Side-chain changes in a minibinder against Hungatella HPr

The target is the phosphocarrier protein HPr from Hungatella: MQMARTRLLEDLHARPAIRFSKICSGFQSEVKIITENGSVLDGKNFIELLGKYAKKGQEIIVISEGKDEREALQAAMAFLKGE

The starting design is a 94-residue minibinder: GLAESVSEEEFRKALKEFAKKFHLSEEDQRAVLEAFRRVKRGEVDFERLQSSSIARNPGIFEFLRKYAGKPGVSPKQITAAVVILVLLVAVFSQ

In silico complex, binder last:
């Protein structure tokens, strides 16, 4: 299991939420987001991200678990950091 | 197919309601509406988009199942929601 913390640079609206979920879906590992209020969201399910979307400036924790968990976390974090 | 059964007027109304609930910008709404128009003109294979979007996004099925179970939701509203979700994924997954 790998995890990292980051502060969001933008709201996870429809476009970033769908793009994030597509990136996460390219990996075998599970990817989860824990929001500032404690909600646990499936990073591969863009509808969960939209329904409980995290707002710009909020702290989130990204968790990856599986065979490619390091690569999955690196890709997820790169997207969230605007890289 | 499902897209043929939804008029542009019905789609616009459903898209406005969806945009309020899921915070779609006006720019994003215009992109989805243009994708709908391209489907209606025969420029886009909606059946192919529907198959790939649903297969890659199991949350779409869960959402639609819960939405269809709500009182007052018509088959037309369900159809429009399917078309919106499929097109949303198609437009924004690039």
């Amino acid at each position: 299991m790998q995890m990292a913390r980051t502060r969001l640079l933008e709201d996870l609206h429809a476009r970033p939420a769908i793009r994030f979920s597509k990136i996460c879906s390219g990996f075998q590992s599970e990817v989860k987001i824990i929001t500032e209020n404690g909600s646990v969201l499936d990073g591969k399910n863009f509808i969960e991200l939209l329904g409980k979307y995290a707002k710009k400036g909020q702290e989130i924790i990204v968790i990856s678990e599986g065979k490619d968990e390091r690569e999955a976390l690196q890709a997820a974090m790169a997207f969230l950091k605007g890289e | 197919g499902l897209a043929e059964s939804v008029s542009e007027e019905e789609f616009r109304k459903a898209l406005k309601e969806f945009a309020k609930k899921f915070h779609l910008s006006e720019e994003d709404q215009r992109a989805v509406l243009e994708a709908f128009r391209r489907v209606k003109r025969g420029e886009v294979d909606f059946e192919r988009l529907q198959s790939s979007s649903i297969a890659r996004n199991p949350g779409i099925f869960e959402f639609l199942r819960k939405y269809a179970g709500k009182p007052g939701v018509s088959p037309k509203q369900i159809t429009a929601a399917v078309v919106i979700l499929v097109l949303l994924v198609a437009v924004f997954s690039q």

The target site comprises helical residues A14, R15, I18, R19, S21, K22, S25, F46, I47, L50 and G51, with loop residues H13, K44, N45 and Y53. All structures and binding effects here are model predictions, not experimental findings. Each mutant is made from the working design, the best so far, and compared with it. Mutations are always in the binder, and the residues they contact belong to the target.

We begin with F22I, in helix 1. The starting design has no reliable pose on the target, so F22 has no assignable contacts. The mutation is predicted to compromise affinity, though the mutant's placement is also uncertain, making the comparison tentative.

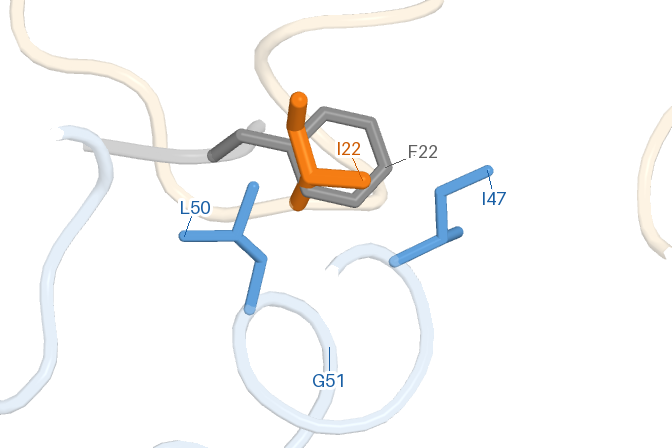
F22I near target I47, L50 and G51, with the old side chain gray, the new one orange and target residues blue. Throughout, dashed lines are the polar contacts of just the one model drawn; a bond that most other predictions lack is treated as absent in the text.

L24D puts a charge at a loop position whose partners are unknown. The change is predicted to hurt binding, but again neither pose is dependable.

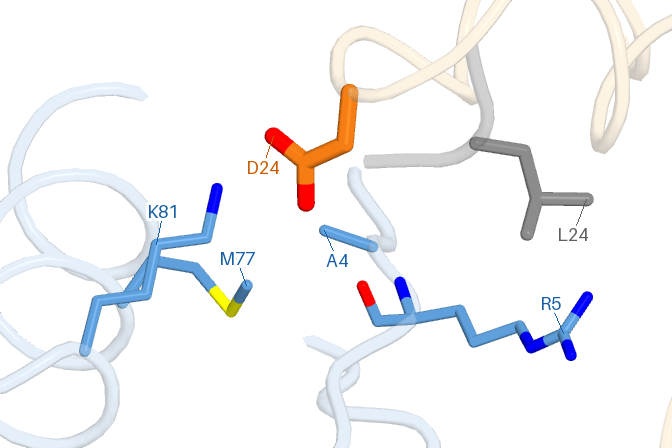
L24D with target A4, R5, M77 and K81, the old binder overlaid on the new pose.

L88H replaces a helix 5 leucine, also without known contacts. In silico, it should lower affinity, with the same doubt about placement.

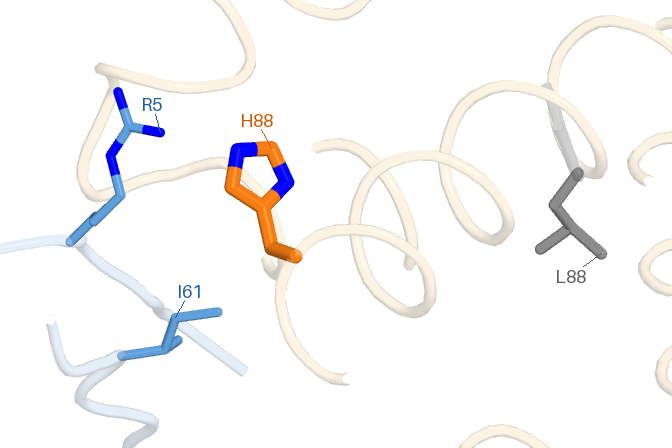
L88H with target R5 and I61, the old binder overlaid on the new pose.

F22S exchanges the unplaced helix 1 ring for a small polar group. With it, the modelled association seems to deteriorate, and no trustworthy pose emerges to explain why.

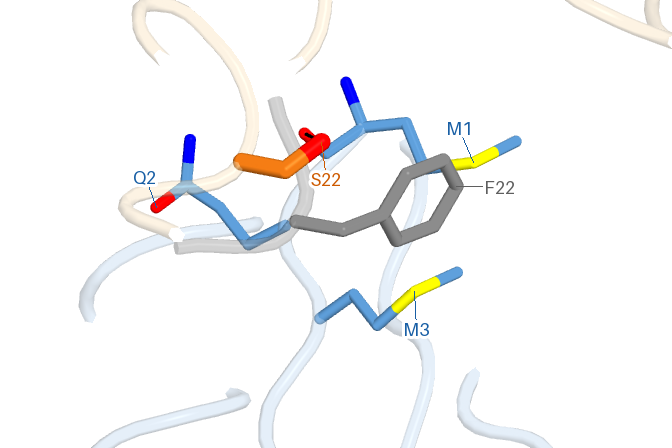
F22S with target M1, Q2 and M3, the old binder overlaid on the new pose.

L85K puts a charge in place of another helix 5 leucine with no defined partner. The mutation is expected to compromise affinity, again tentatively, since the pose stays unresolved.

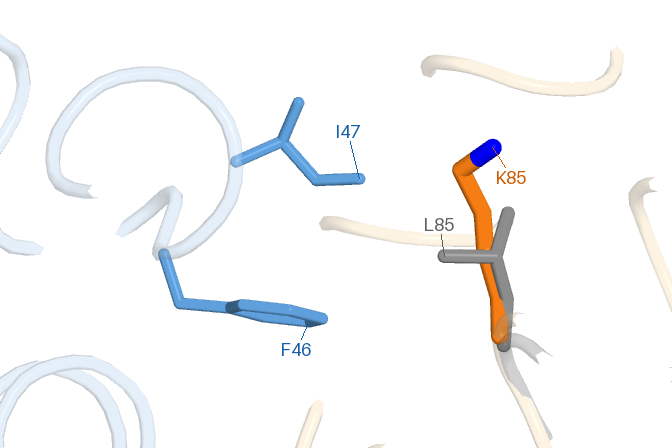
L85K with target F46 and I47.

D28E lengthens a helix 2 acid that has no established contacts. The change is predicted to help binding, and the mutant becomes the working design. The binder now has a credible pose, with E28 resting against target H13 and A14 and hydrogen bonding to the backbone of A14 and R15. The extra methylene probably brings the carboxylate within reach of those amides.

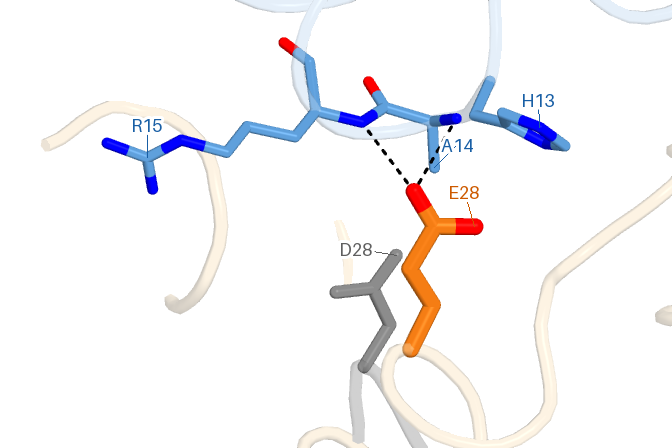
D28E with target H13, A14 and R15.

F22G removes a side chain that, in this pose, lies against target I47, L50 and G51. In silico, it should lower affinity sharply. The pose becomes uncertain again, plausibly because glycine leaves this hydrophobic patch uncovered and loosens the helix.

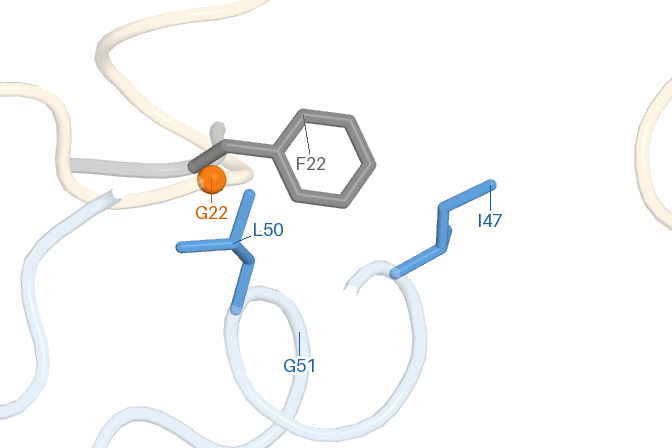
F22G with target I47, L50 and G51.

E28N puts a shorter, neutral amide in place of the glutamate that contacts target H13, A14 and R15. The modelled association seems to hold, and the working design keeps E28. N28 only grazes A14 and binder H23 loses a backbone hydrogen bond to H13, but binder L88 meets I18 and binder Q94 makes a backbone hydrogen bond to R19. These gains may compensate, so glutamate's reach is apparently not essential.

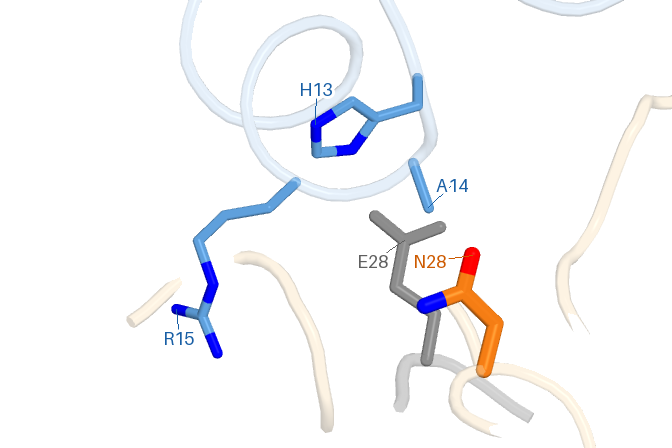
E28N with target H13, A14 and R15.

L88T alters a leucine that only brushes target A14 and I18. The mutation is predicted to compromise affinity severely, and no reliable pose remains. Such light contact does not explain the loss; the leucine may support the binder's own fold.

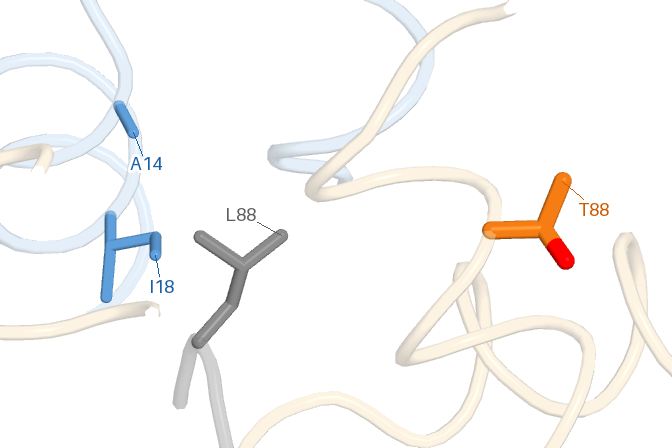
L88T with target A14 and I18, the mutant overlaid on the earlier design's pose.

F22L replaces the ring lying against target I47, L50 and G51 with an aliphatic side chain. The change is predicted to help binding and is carried forward. L22 touches only L50, while binder H23 settles against G51 and Q94 makes backbone hydrogen bonds to R15 and R19. Binder H23 and E28 lose bonds to H13 and R15, respectively, and L85 leaves F46. Leucine may allow a better seating, and since isoleucine scored no such gain in the unplaced starting design, shape may matter alongside hydrophobicity.

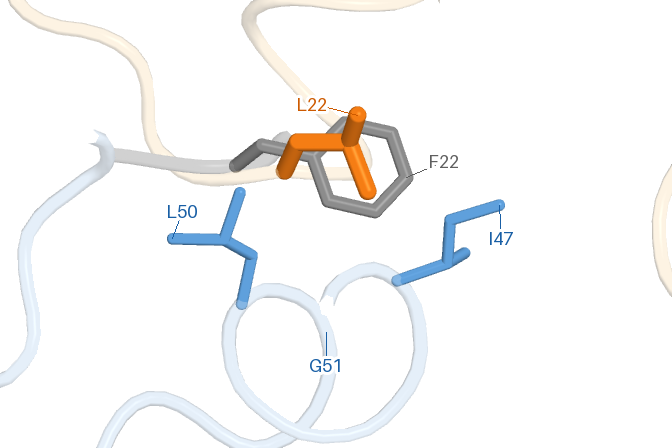
F22L with target I47, L50 and G51.

N57Y enlarges a loop residue that leans on target F46. In silico, it should raise affinity, and it joins the working design. Y57 keeps F46 and adds I18 and K22, probably because a broad ring covers more nonpolar surface, including the lysine's hydrocarbon stem.

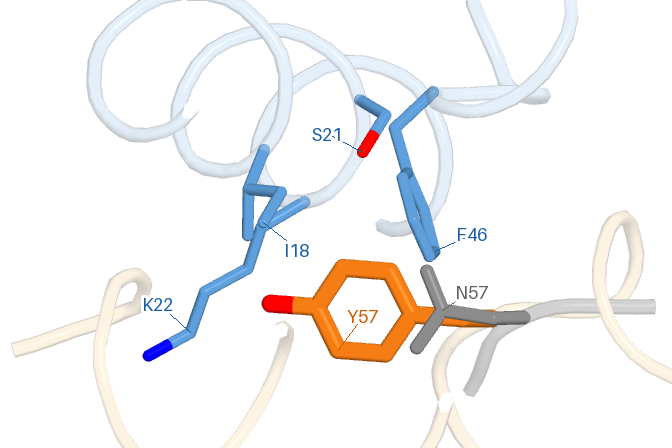
N57Y with target I18, S21, K22 and F46.

F92L trims a helix 5 residue nestled against target A14, R15 and I18. With it, the modelled association seems to deteriorate markedly. L92 keeps the same neighbours, but binder H23 loses its hydrogen bond to the L50 backbone, and E28 shifts its bond from the backbone of A14 to that of R15. The larger, flat ring may be needed to seat the binder.

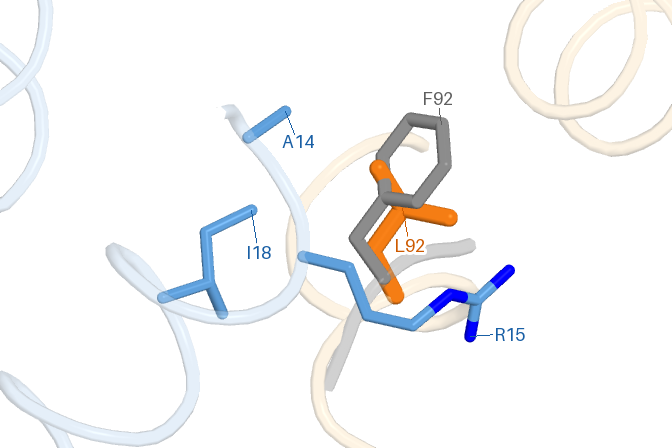
F92L with target A14, R15 and I18.

A31E and R56S come together. A31, in helix 2, has no steady target contact, while R56, in helix 3, sits near the like-charged target K22. The pair is predicted to boost affinity, and both are kept. E31 forms a salt bridge with target R15, and S56 hydrogen bonds to K22. Adding an attraction and removing a repulsion both suit this basic surface, but their contributions cannot be separated.

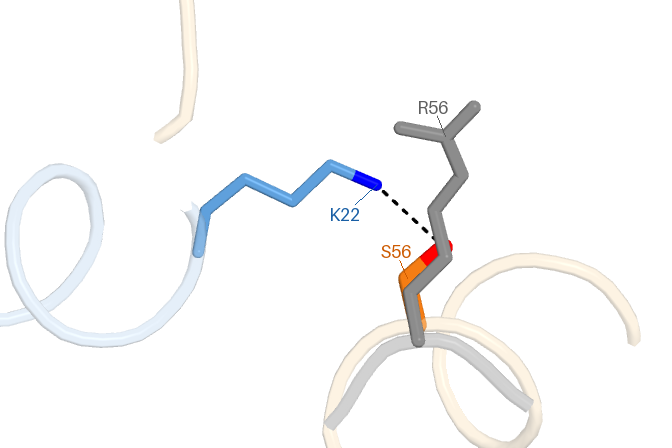
R56S with target K22.

The next mutant combines H23W and V91S. Loop residue H23 hydrogen bonds to the target L50 backbone and lies against G51 and Y53; V91, in helix 5, skims R15. The double change is predicted to hurt binding badly. W23 spreads over target D11, L12, H13, L50, Y53, A54 and K55 and bonds backbone to backbone with A14, while S91 still skims R15. Histidine's hydrogen bond is gone, and binder Y57 leaves K22. The bulky indole may displace the binder, though V91S could share the blame.

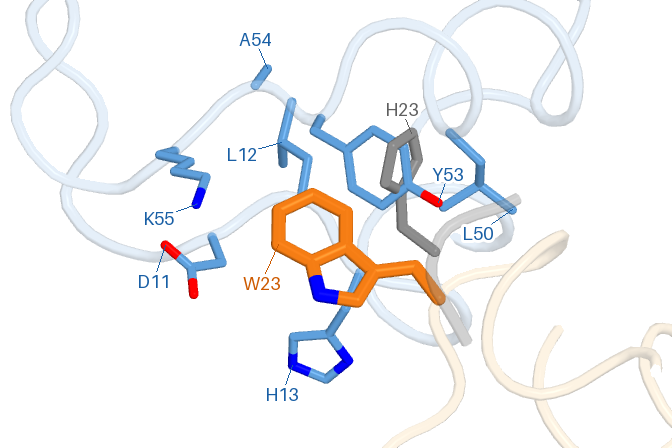
H23W with target D11, L12, H13, L50, Y53, A54 and K55.

L22I and H23D alter the leucine touching target L50 and the histidine beside L50, G51 and Y53. In silico, they should lower affinity greatly. I22 still touches L50. D23 meets H13, forms a salt bridge with K55 and bonds backbone to backbone with A14 and L50, but it leaves G51 and Y53 and approaches the acidic D11. Repulsion, lost ring contacts or isoleucine's branching could each contribute.

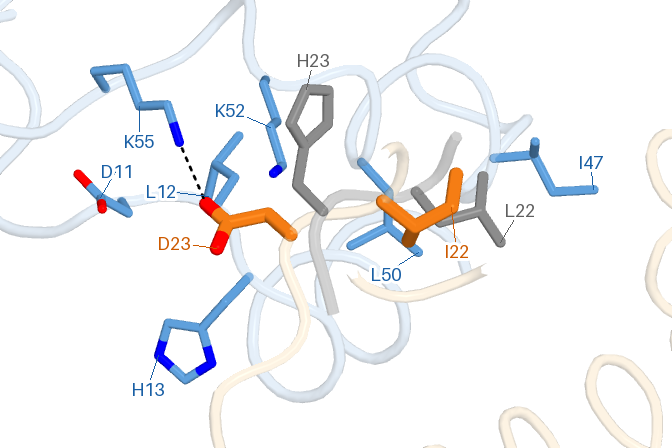
L22I and H23D with target D11, L12, H13, I47, L50, K52 and K55.

E28K is paired with F92L. E28 hydrogen bonds to target H13 and the A14 backbone, and F92 covers A14, R15 and I18. With both mutations, the modelled association seems to deteriorate steeply. K28 loses those bonds and sits near the positive R15, L92 no longer reaches R15, and binder V89 picks up I18. Repulsion is plausible, but F92L alone already carried a large predicted penalty, so lysine's share is unclear.

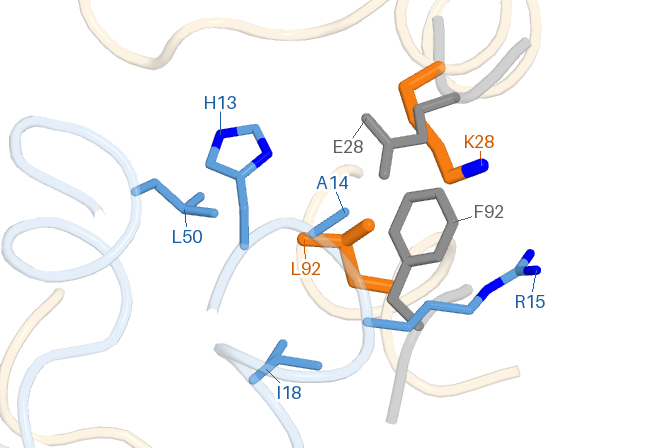
E28K and F92L with target H13, A14, R15, I18 and L50.

Y57F and G59S change the tyrosine lying over target I18, K22 and F46 and a helix 4 glycine that scarcely reaches N45 and I47. The mutations are predicted to boost affinity, and both are adopted. F57 contacts S21, K22 and F46, S59 rests against N45, and binder E62 is no longer close to the like-charged target D42. The hydroxyl at 57 appears dispensable, and serine may fill a small gap, though neither mutation is tested alone.

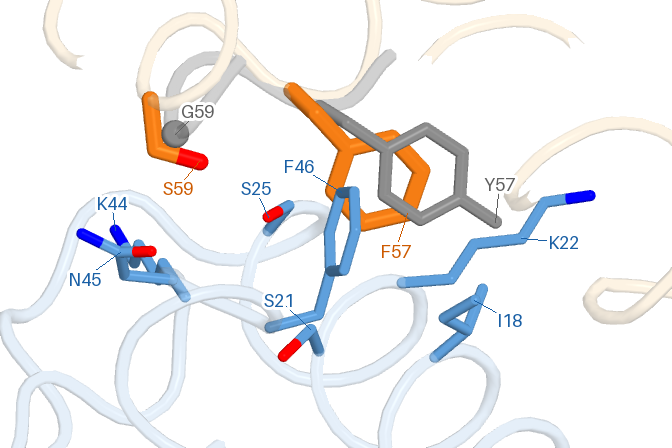
Y57F and G59S with target I18, S21, K22, S25, K44, N45 and F46.

This mutant is the best design overall, with a confidently modelled interface and far better predicted binding than the start. It carries F22L, D28E, A31E, R56S, N57F and G59S: GLAESVSEEEFRKALKEFAKKLHLSEEEQREVLEAFRRVKRGEVDFERLQSSSIASFPSIFEFLRKYAGKPGVSPKQITAAVVILVLLVAVFSQ

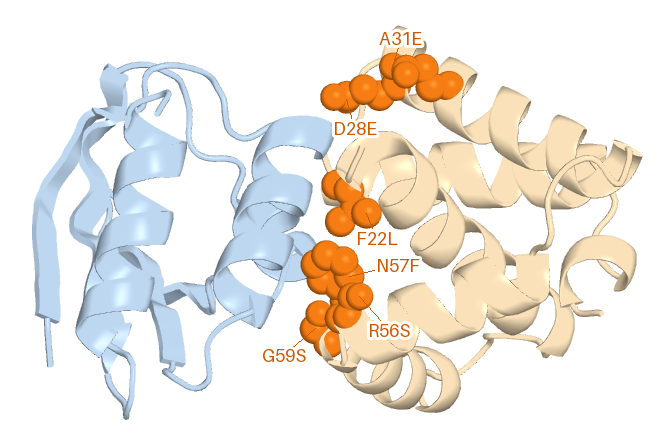
The final complex, with the target pale blue, the binder pale orange and side chains that differ from the start as orange spheres.

The predictions favor a binder that covers the target's hydrophobic patch around F46, I47 and L50. Binder L22, I60, F63, L85 and V89 do this, along with an aromatic ring at 57 and, at the edge, a small serine at 59 against target N45. They also favor phenylalanine at 92 over target A14, R15 and I18, and histidine at 23 beside L50, G51 and Y53.

On the polar side, the predictions favor glutamate at 28 for target H13 and the A14 backbone, although asparagine is tolerated, and an acid at 31 together with a small neutral residue at 56. Binder V91 adds a backbone hydrogen bond to target R15, and Q94 does so to R15 and R19. The models argue against glycine at 22, leucine at 92 and threonine at 88. With less certainty, since these were tested only in pairs, they also disfavor tryptophan or aspartate at 23 and positive charges facing target R15 or K22.